User: A proline lies between a leucine and a valine in a loop of the target, the IrrE N-terminal-like domain-containing protein from Actinomycetes. I am looking at a 94-residue minibinder for this site.

The target sequence is: MYDPWADLAARPDIICRTCPLPVGEGMWFPDLQSIALDERLDRVGRRSALAHELVHVDHGDVQVAGCGPDGPRQARRQEARADQKAARRLIRVAALAAALATHPHDVAAAADDLDVTVHLLVVRIEHLHAAEQRDLRTHLDSHGDVAA

The starting binder is: DDFYMKDGYIYYKGRRYPYNEELMIAYNHYEVYKATIEELPEDSPLRKKAEKKLKELEEKFEKPGTFKDFIKDMKEIRKFLLKYKKEKEKEENQ

Folding the sequences together gives this model.
Amino acid sequence: MYDPWADLAARPDIICRTCPLPVGEGMWFPDLQSIALDERLDRVGRRSALAHELVHVDHGDVQVAGCGPDGPRQARRQEARADQKAARRLIRVAALAAALATHPHDVAAAADDLDVTVHLLVVRIEHLHAAEQRDLRTHLDSHGDVAA
Amino acid sequence: DDFYMKDGYIYYKGRRYPYNEELMIAYNHYEVYKATIEELPEDSPLRKKAEKKLKELEEKFEKPGTFKDFIKDMKEIRKFLLKYKKEKEKEENQ
Repeated sequence: MYDPWADLAARPDIICRTCPLPVGEGMWFPDLQSIALDERLDRVGRRSALAHELVHVDHGDVQVAGCGPDGPRQARRQEARADQKAARRLIRVAALAAALATHPHDVAAAADDLDVTVHLLVVRIEHLHAAEQRDLRTHLDSHGDVAA
Repeated sequence: DDFYMKDGYIYYKGRRYPYNEELMIAYNHYEVYKATIEELPEDSPLRKKAEKKLKELEEKFEKPGTFKDFIKDMKEIRKFLLKYKKEKEKEENQ
């Protein structure tokens, strides 16, 4: 299974630290080869934020919010893509099915089982591809009834 | 509590700061550059880059001291910004 801390450890040129971020839960600084995570995050929050920032590393994203008139919209798209990719890396379809079968009415408990924030669990569910929706239904049928 | 927001500005203890995404991101950069300088050895290429970037950041402000004043106040302002964000999210969900 994907572990963002193991992924980070495989990248010895990237510095990861906690510090007091006024904005957001994390930020990737390509010019310093640095990831910063907000010092207020708990363990699950840091794990999820790190996975998000590592997507920016992989995609070569840069800060675009102040770059021309379309910058803020481009920044929002980068962030949404990073959330979606991080959620897919952290949550395999089989694991999603198992967590939803175990906690059909408790999203927070399902997120705890998956070791992710509720936010990323919701992102994963909302952006299932058609093939993934079929795989999820097959797994849920094998393990009992869970509403999608 | 002397914090409030009006017309795209944060007002805190008689001081006025522009509240826009670019400026708030600049304060994130300040924190990381400062941490990099404090943690890395003097001969580190990354530390030297952070020192250069910090100087460039400080030079971009129109009025000397405006950036320093905001950084000084930022720890106190953060708790109010979190409260403001929670209130906006509550309004949108209702």

How do they meet?

Model: That proline is target P22. The binder's first helix runs across its loop and the strand residues M27 and F29, the second meets target D31 and L32, and the third also reaches P22. All structures here are models, and every effect on binding is a computed estimate that no experiment has checked. Each trial is compared with the parent sequence, the best design up to that point.

User: What does I25D/Y27K/H29N do to the binder in trial 1?

Model: It is predicted to bind more weakly. In the parent sequence, binder I25 rests on target M27, Y27 on P22 and H29 on F29. Putting charged or polar groups at these spots may cost nonpolar packing, but the variant has no reliable placement in which to check that.

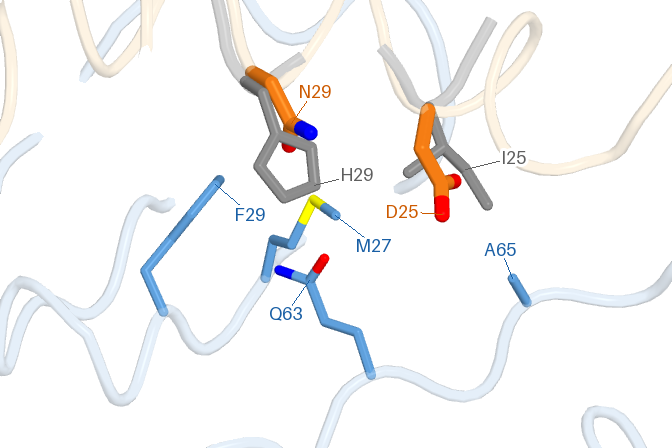
H29N and I25D near target M27, F29, Q63 and A65, with old side chains in gray, new ones in orange and target residues in blue. In every panel, a dashed line is a polar contact in that particular model; the discussion ignores those that don't recur across predictions.

User: And Y27K/K63E in trial 2?

Model: Predicted binding is reduced. Binder Y27 gives up the aromatic ring that lies against target P22, while K63E reverses a charge in a binder loop with no lasting target contact. The modelled arrangement is uncertain, and either substitution could be responsible.

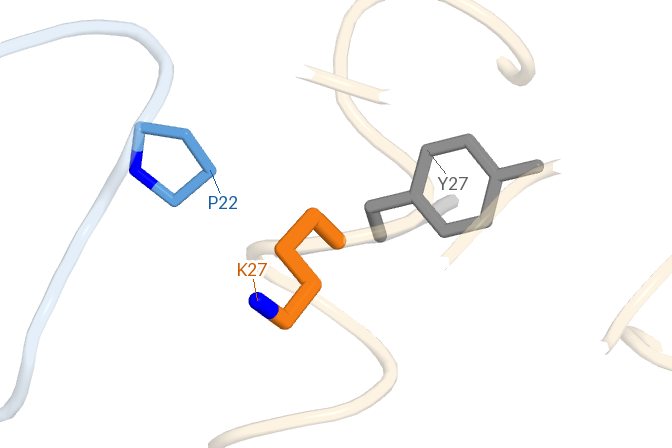
Y27K beside target P22.

User: Trial 3 is I25D/H29N alone. How does it fare?

Model: The calculation disfavors it, again without settling on a pose. Even with binder Y27 intact, this parent sequence does poorly with smaller, polar side chains facing target M27 and F29.

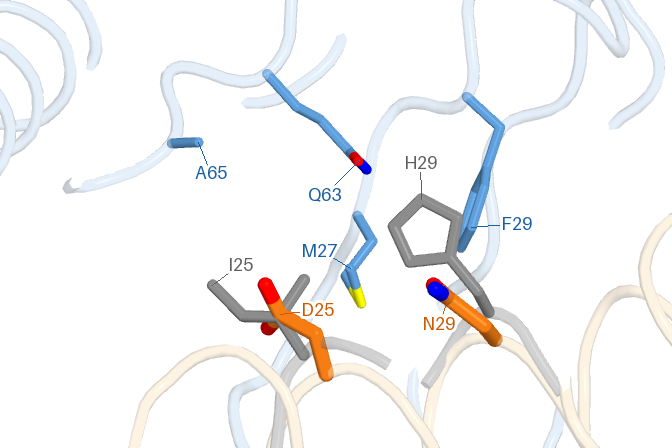
H29N and I25D with target M27, F29, Q63 and A65.

User: What about N28I/V32F in trial 4?

Model: This variant is predicted to bind more weakly. Binder N28 nestles against target L21 and M27 and hydrogen bonds to the backbone of V23, a bond that an isoleucine side chain cannot make. Phenylalanine also needs more room than binder V32 occupies beside target F29. Both explanations are inferences, since no dependable pose emerges.

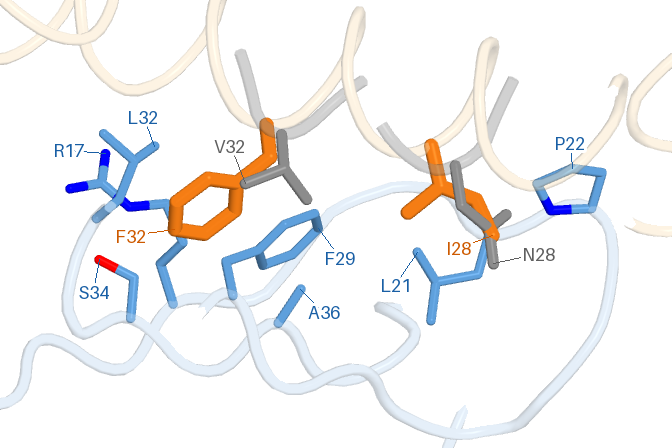
V32F and N28I among target L21, P22, F29, L32 and A36.

User: How does E22D/L46M compare in trial 5?

Model: Predicted binding is reduced. Binder E22 has no consistent partner on the target, whereas L46, in the second helix, leans on target L32. Both substitutions are chemically mild, and with the variant's position unresolved, the contacts do not explain the loss.

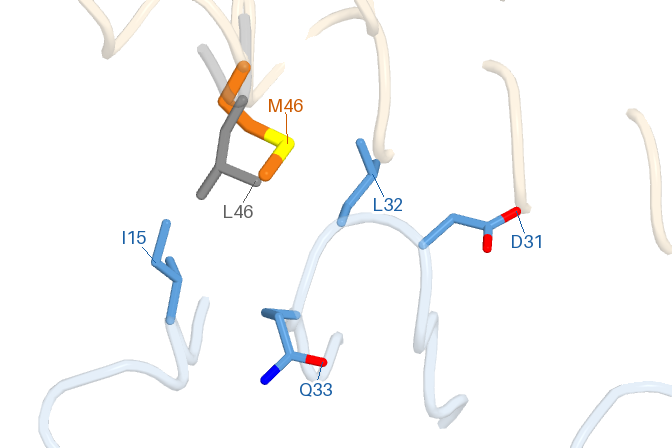
L46M near target I15, D31, L32 and Q33.

User: What happens with H29T/V32E/T36D in trial 6?

Model: It is strongly disfavored by the calculation. Binder H29 and V32 both contact target F29, and T36 only grazes R17 and L32. The model cannot place the variant with confidence, but a glutamate against the F29 ring would plausibly be costly, because burying a charge strips it of water.

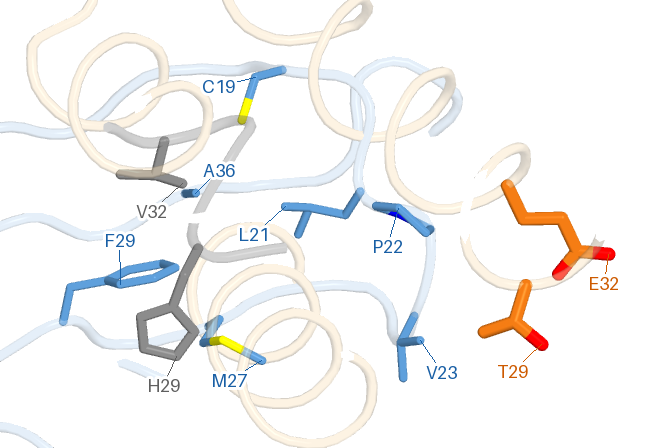
V32E and H29T, overlaid on the parent sequence's pose, near target L21, M27, F29 and A36.

User: Trial 7 makes M24E/V32I. What is the result?

Model: Weaker binding is predicted, with no trustworthy pose. Binder M24 lies on target V23, where glutamate would bring charge to a nonpolar contact. V32I adds just one carbon next to target F29, and its effect cannot be separated from that of M24E.

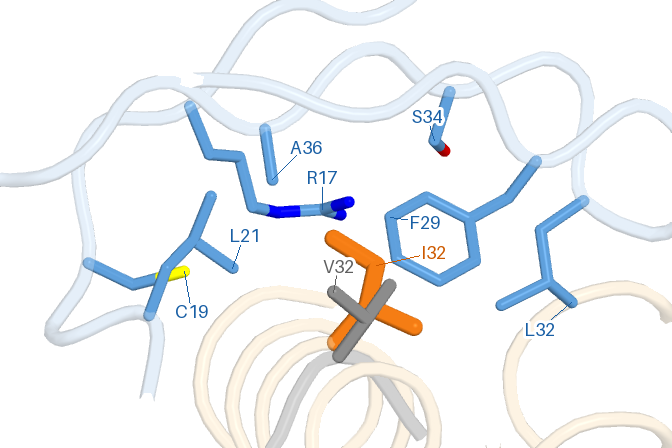
V32I near target C19, L21, F29 and A36.

User: And M24R/L46R in trial 8?

Model: Predicted binding is essentially unchanged. Binder R24 still lies on target V23, and R46 keeps the L32 contact while adding I15 and a hydrogen bond to the L32 backbone. Arginine's long carbon stem can evidently stand in for a nonpolar side chain here. Elsewhere, gains such as binder E21 touching target A65 may be offset by losses, including the salt bridge from binder K53 to target D31. The starting design remains the parent sequence.

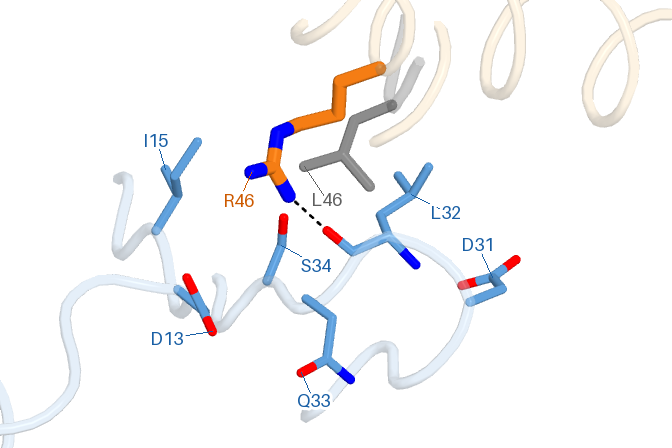
L46R with target I15, D31, L32 and Q33.

User: What does L23F/N28I/V32Y give in trial 9?

Model: It is predicted to bind much more weakly. Binder L23 makes no regular target contact. As in trial 4, the other substitutions remove the amide that bonds to target V23 and put a large ring where valine meets target F29. The same problems may apply, though the pose is too uncertain to show them.

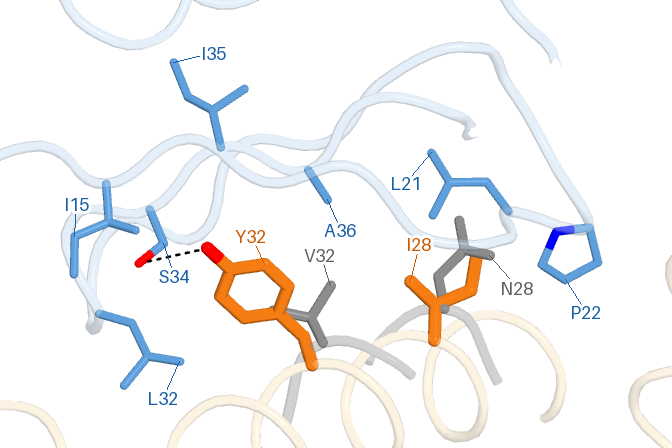
V32Y and N28I near target L21, P22, L32 and A36.

User: How about I25D/H29N/M74F in trial 10?

Model: Predicted binding is improved, and this becomes the parent sequence. The binder shifts, with F74 in its third helix packing against target V23, whereas M74 touches P22 in the starting design. Binder D25 retains target M27, adds A65 and hydrogen bonds to the backbone of G66, while N29 stays on F29. Binder M24 moves from target V23 to A65 and G66.

Only M74F separates this variant from trial 3, so it makes the difference in this background. Its ring may stabilize a position in which the polar substitutions fit.

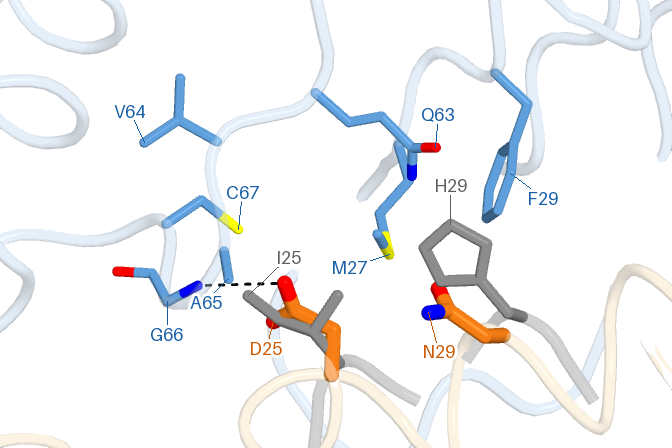
I25D and H29N with target M27, F29, A65 and G66.

User: What is the effect of E39D/L57I in trial 11?

Model: Predicted binding is greatly reduced. Binder E39 forms a salt bridge with target R17, and aspartate keeps the charge with a shorter reach. L57 has no stable target contact, though a beta-branched isoleucine could disturb its helix. Without a credible pose, the cause stays open.

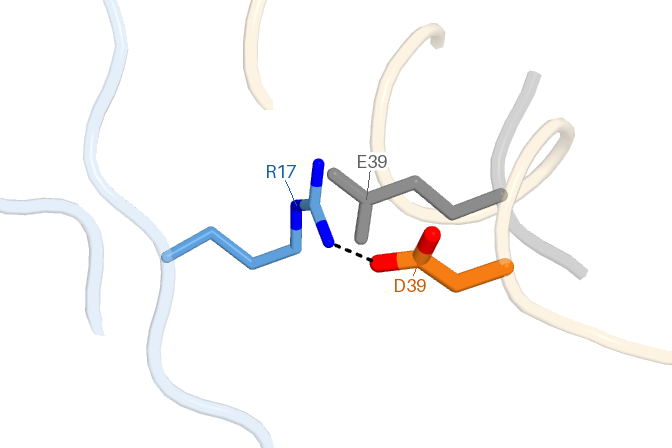
E39D beside target R17.

User: And Y27W/N28Y/L82N in trial 12?

Model: The calculation strongly disfavors it and gives no clear placement. Binder Y27 contacts target P22, L82 touches G66, and N28 sits among L21, V23 and M27. Larger rings may crowd the target loop, and tyrosine is unlikely to reproduce the bond from N28 to the V23 backbone.

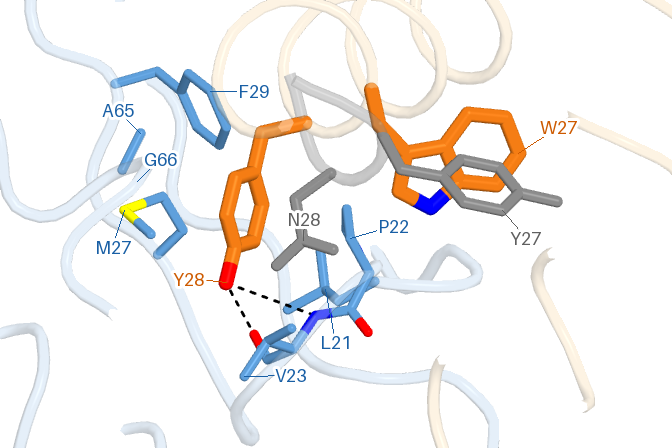
N28Y and Y27W near target L21, P22, V23 and M27.

User: Trial 13 introduces T36P/K75F/R78Y. How does it do?

Model: Much weaker binding is predicted. In the parent sequence, binder T36 hydrogen bonds to target R17, K75 brushes P22, and R78 lies on V23 while bonding to the C67 backbone. The substitutions put these bonds at risk, and proline may kink the first helix. No firm pose is available to distinguish those possibilities.

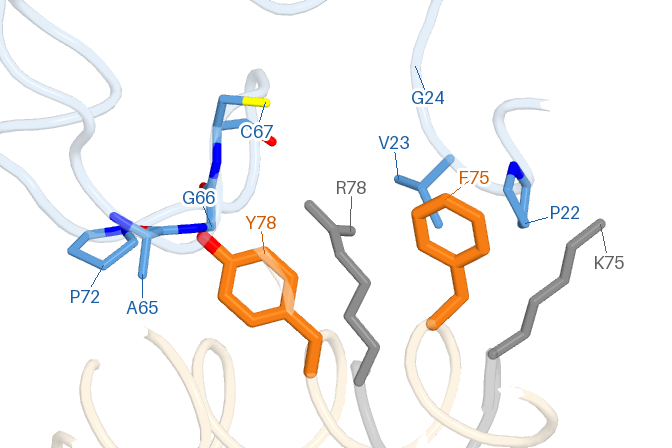
R78Y and K75F, superimposed on the parent sequence's pose, near target P22, V23, G66 and C67.

User: What follows from E21P/Y27F/E89R in trial 14?

Model: Predicted binding is reduced, and the binder changes position. Its P21 packs against target G66 and P72, where E21 only skims A65, and F27 keeps the P22 contact. Binder R89 forms a salt bridge with target E25 in place of E89's packing on P72 and bond to the R73 backbone. Meanwhile, binder M24 leaves target A65 and G66, and D25 leaves M27. The new contacts apparently fail to repay those losses.

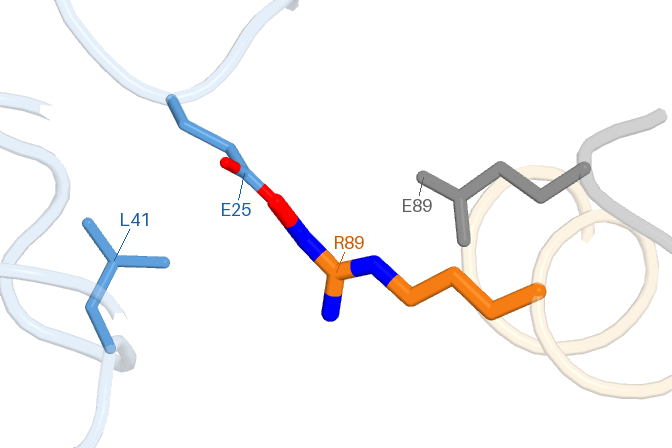
E89R near target E25 and L41, with the parent binder overlaid on the variant's pose.

User: How does Y27K/E39D fare in trial 15?

Model: It is predicted to bind more tightly and is carried forward. Binder K27 still packs on target P22, and D39 keeps the salt bridge to R17 while also packing against it. Binder F74 now reaches P22 as well, and K75 bonds to that proline's backbone.

Both substitutions appear in earlier disfavored variants, so context seems to matter. The shifted pose may suit lysine better, and the loss in trial 11 may reflect L57I or the absence of K27. Neither substitution can take sole credit.

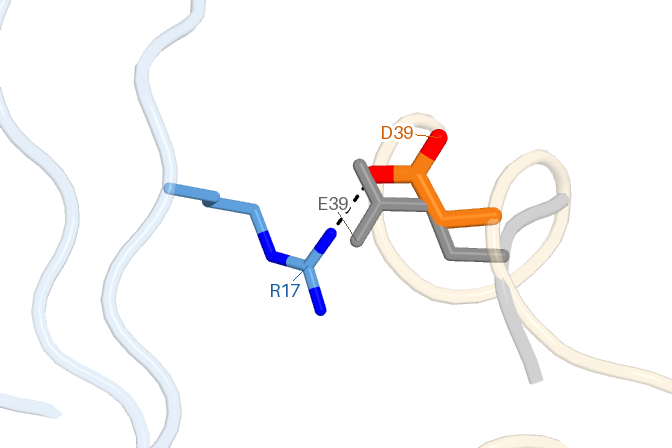
E39D with target R17.

User: And N20S/E31M in trial 16?

Model: The calculation favors it, so it becomes the parent sequence. Binder position 20, in a loop, has no persistent target contact before or after. M31 covers target P20 and P22 just as E31 does, and binder N28 trades its packing on V23 for P22. An uncharged methionine plausibly suits the proline rings better than glutamate, although a contribution from N20S cannot be excluded.

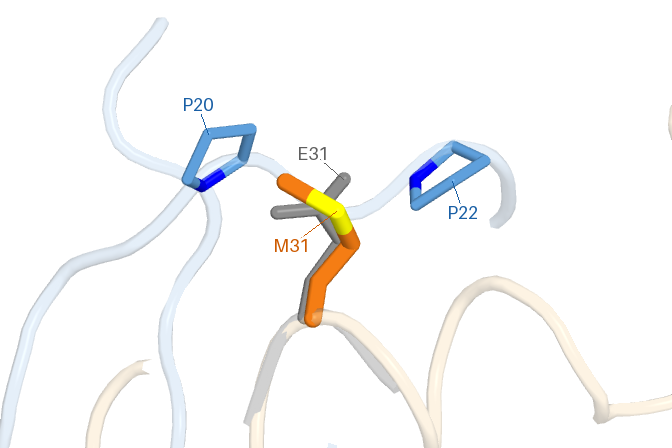
E31M against target P20 and P22.

User: What about D25L/T36V in trial 17?

Model: It is predicted to bind far more weakly. Binder L25 keeps the contact with target M27, but V36 lacks threonine's hydroxyl, loses both the hydrogen bond and the packing with R17, and merely brushes S34. Binder M24 also loses target G66, while N28's packing on P22 and K75's bond to it disappear. The missing hydroxyl is a likely cause, but D25L may contribute.

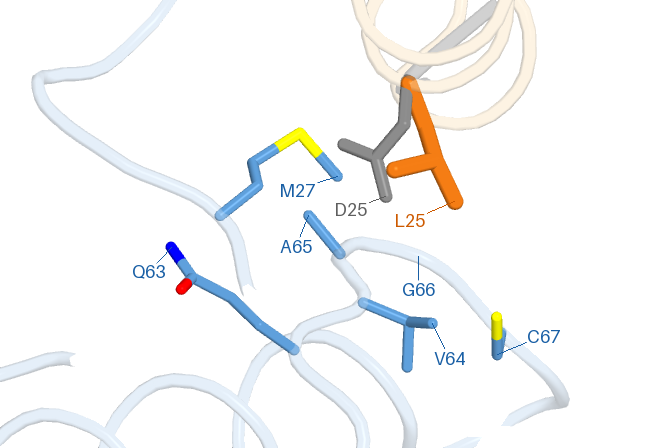
D25L near target M27, Q63, A65 and G66.

User: Which design comes out best, and what does this target want?

Model: The design from trial 16, carrying N20S/I25D/Y27K/H29N/E31M/E39D/M74F, is best. It is predicted to bind much more tightly than the start, with a confidently modelled interface.

Its sequence is: DDFYMKDGYIYYKGRRYPYSEELMDAKNNYMVYKATIEDLPEDSPLRKKAEKKLKELEEKFEKPGTFKDFIKDFKEIRKFLLKYKKEKEKEENQ

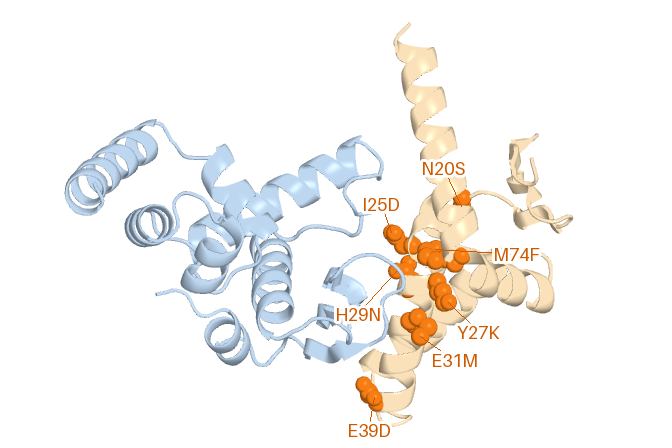
The whole final complex, with the target in pale blue, the binder in pale orange and side chains that differ from the start as orange spheres.

The predictions favor covering the target's loop from P20 to V23 with nonpolar surface, supplied by binder F74, M31 and the stem of K27. F74 has the most direct support. Target backbone groups take polar partners: binder N28 bonds to V23, K75 to P22 and R78 to C67.

On target M27 and F29, the favored side chains are compact: binder D25 and N29, in company with F74, and V32. Binder M24 covers target A65 and G66, and position 46 needs a carbon-rich side chain for target I15 and L32. Target R17 is met by a hydroxyl at binder 36 and an acid at 39, and target D31 by binder K53.

The predictions argue against replacing binder N28 with a bulky side chain, enlarging or charging V32, and removing the T36 hydroxyl. Every such variant is disfavored, although each carries other substitutions too, so these cautions remain inferences.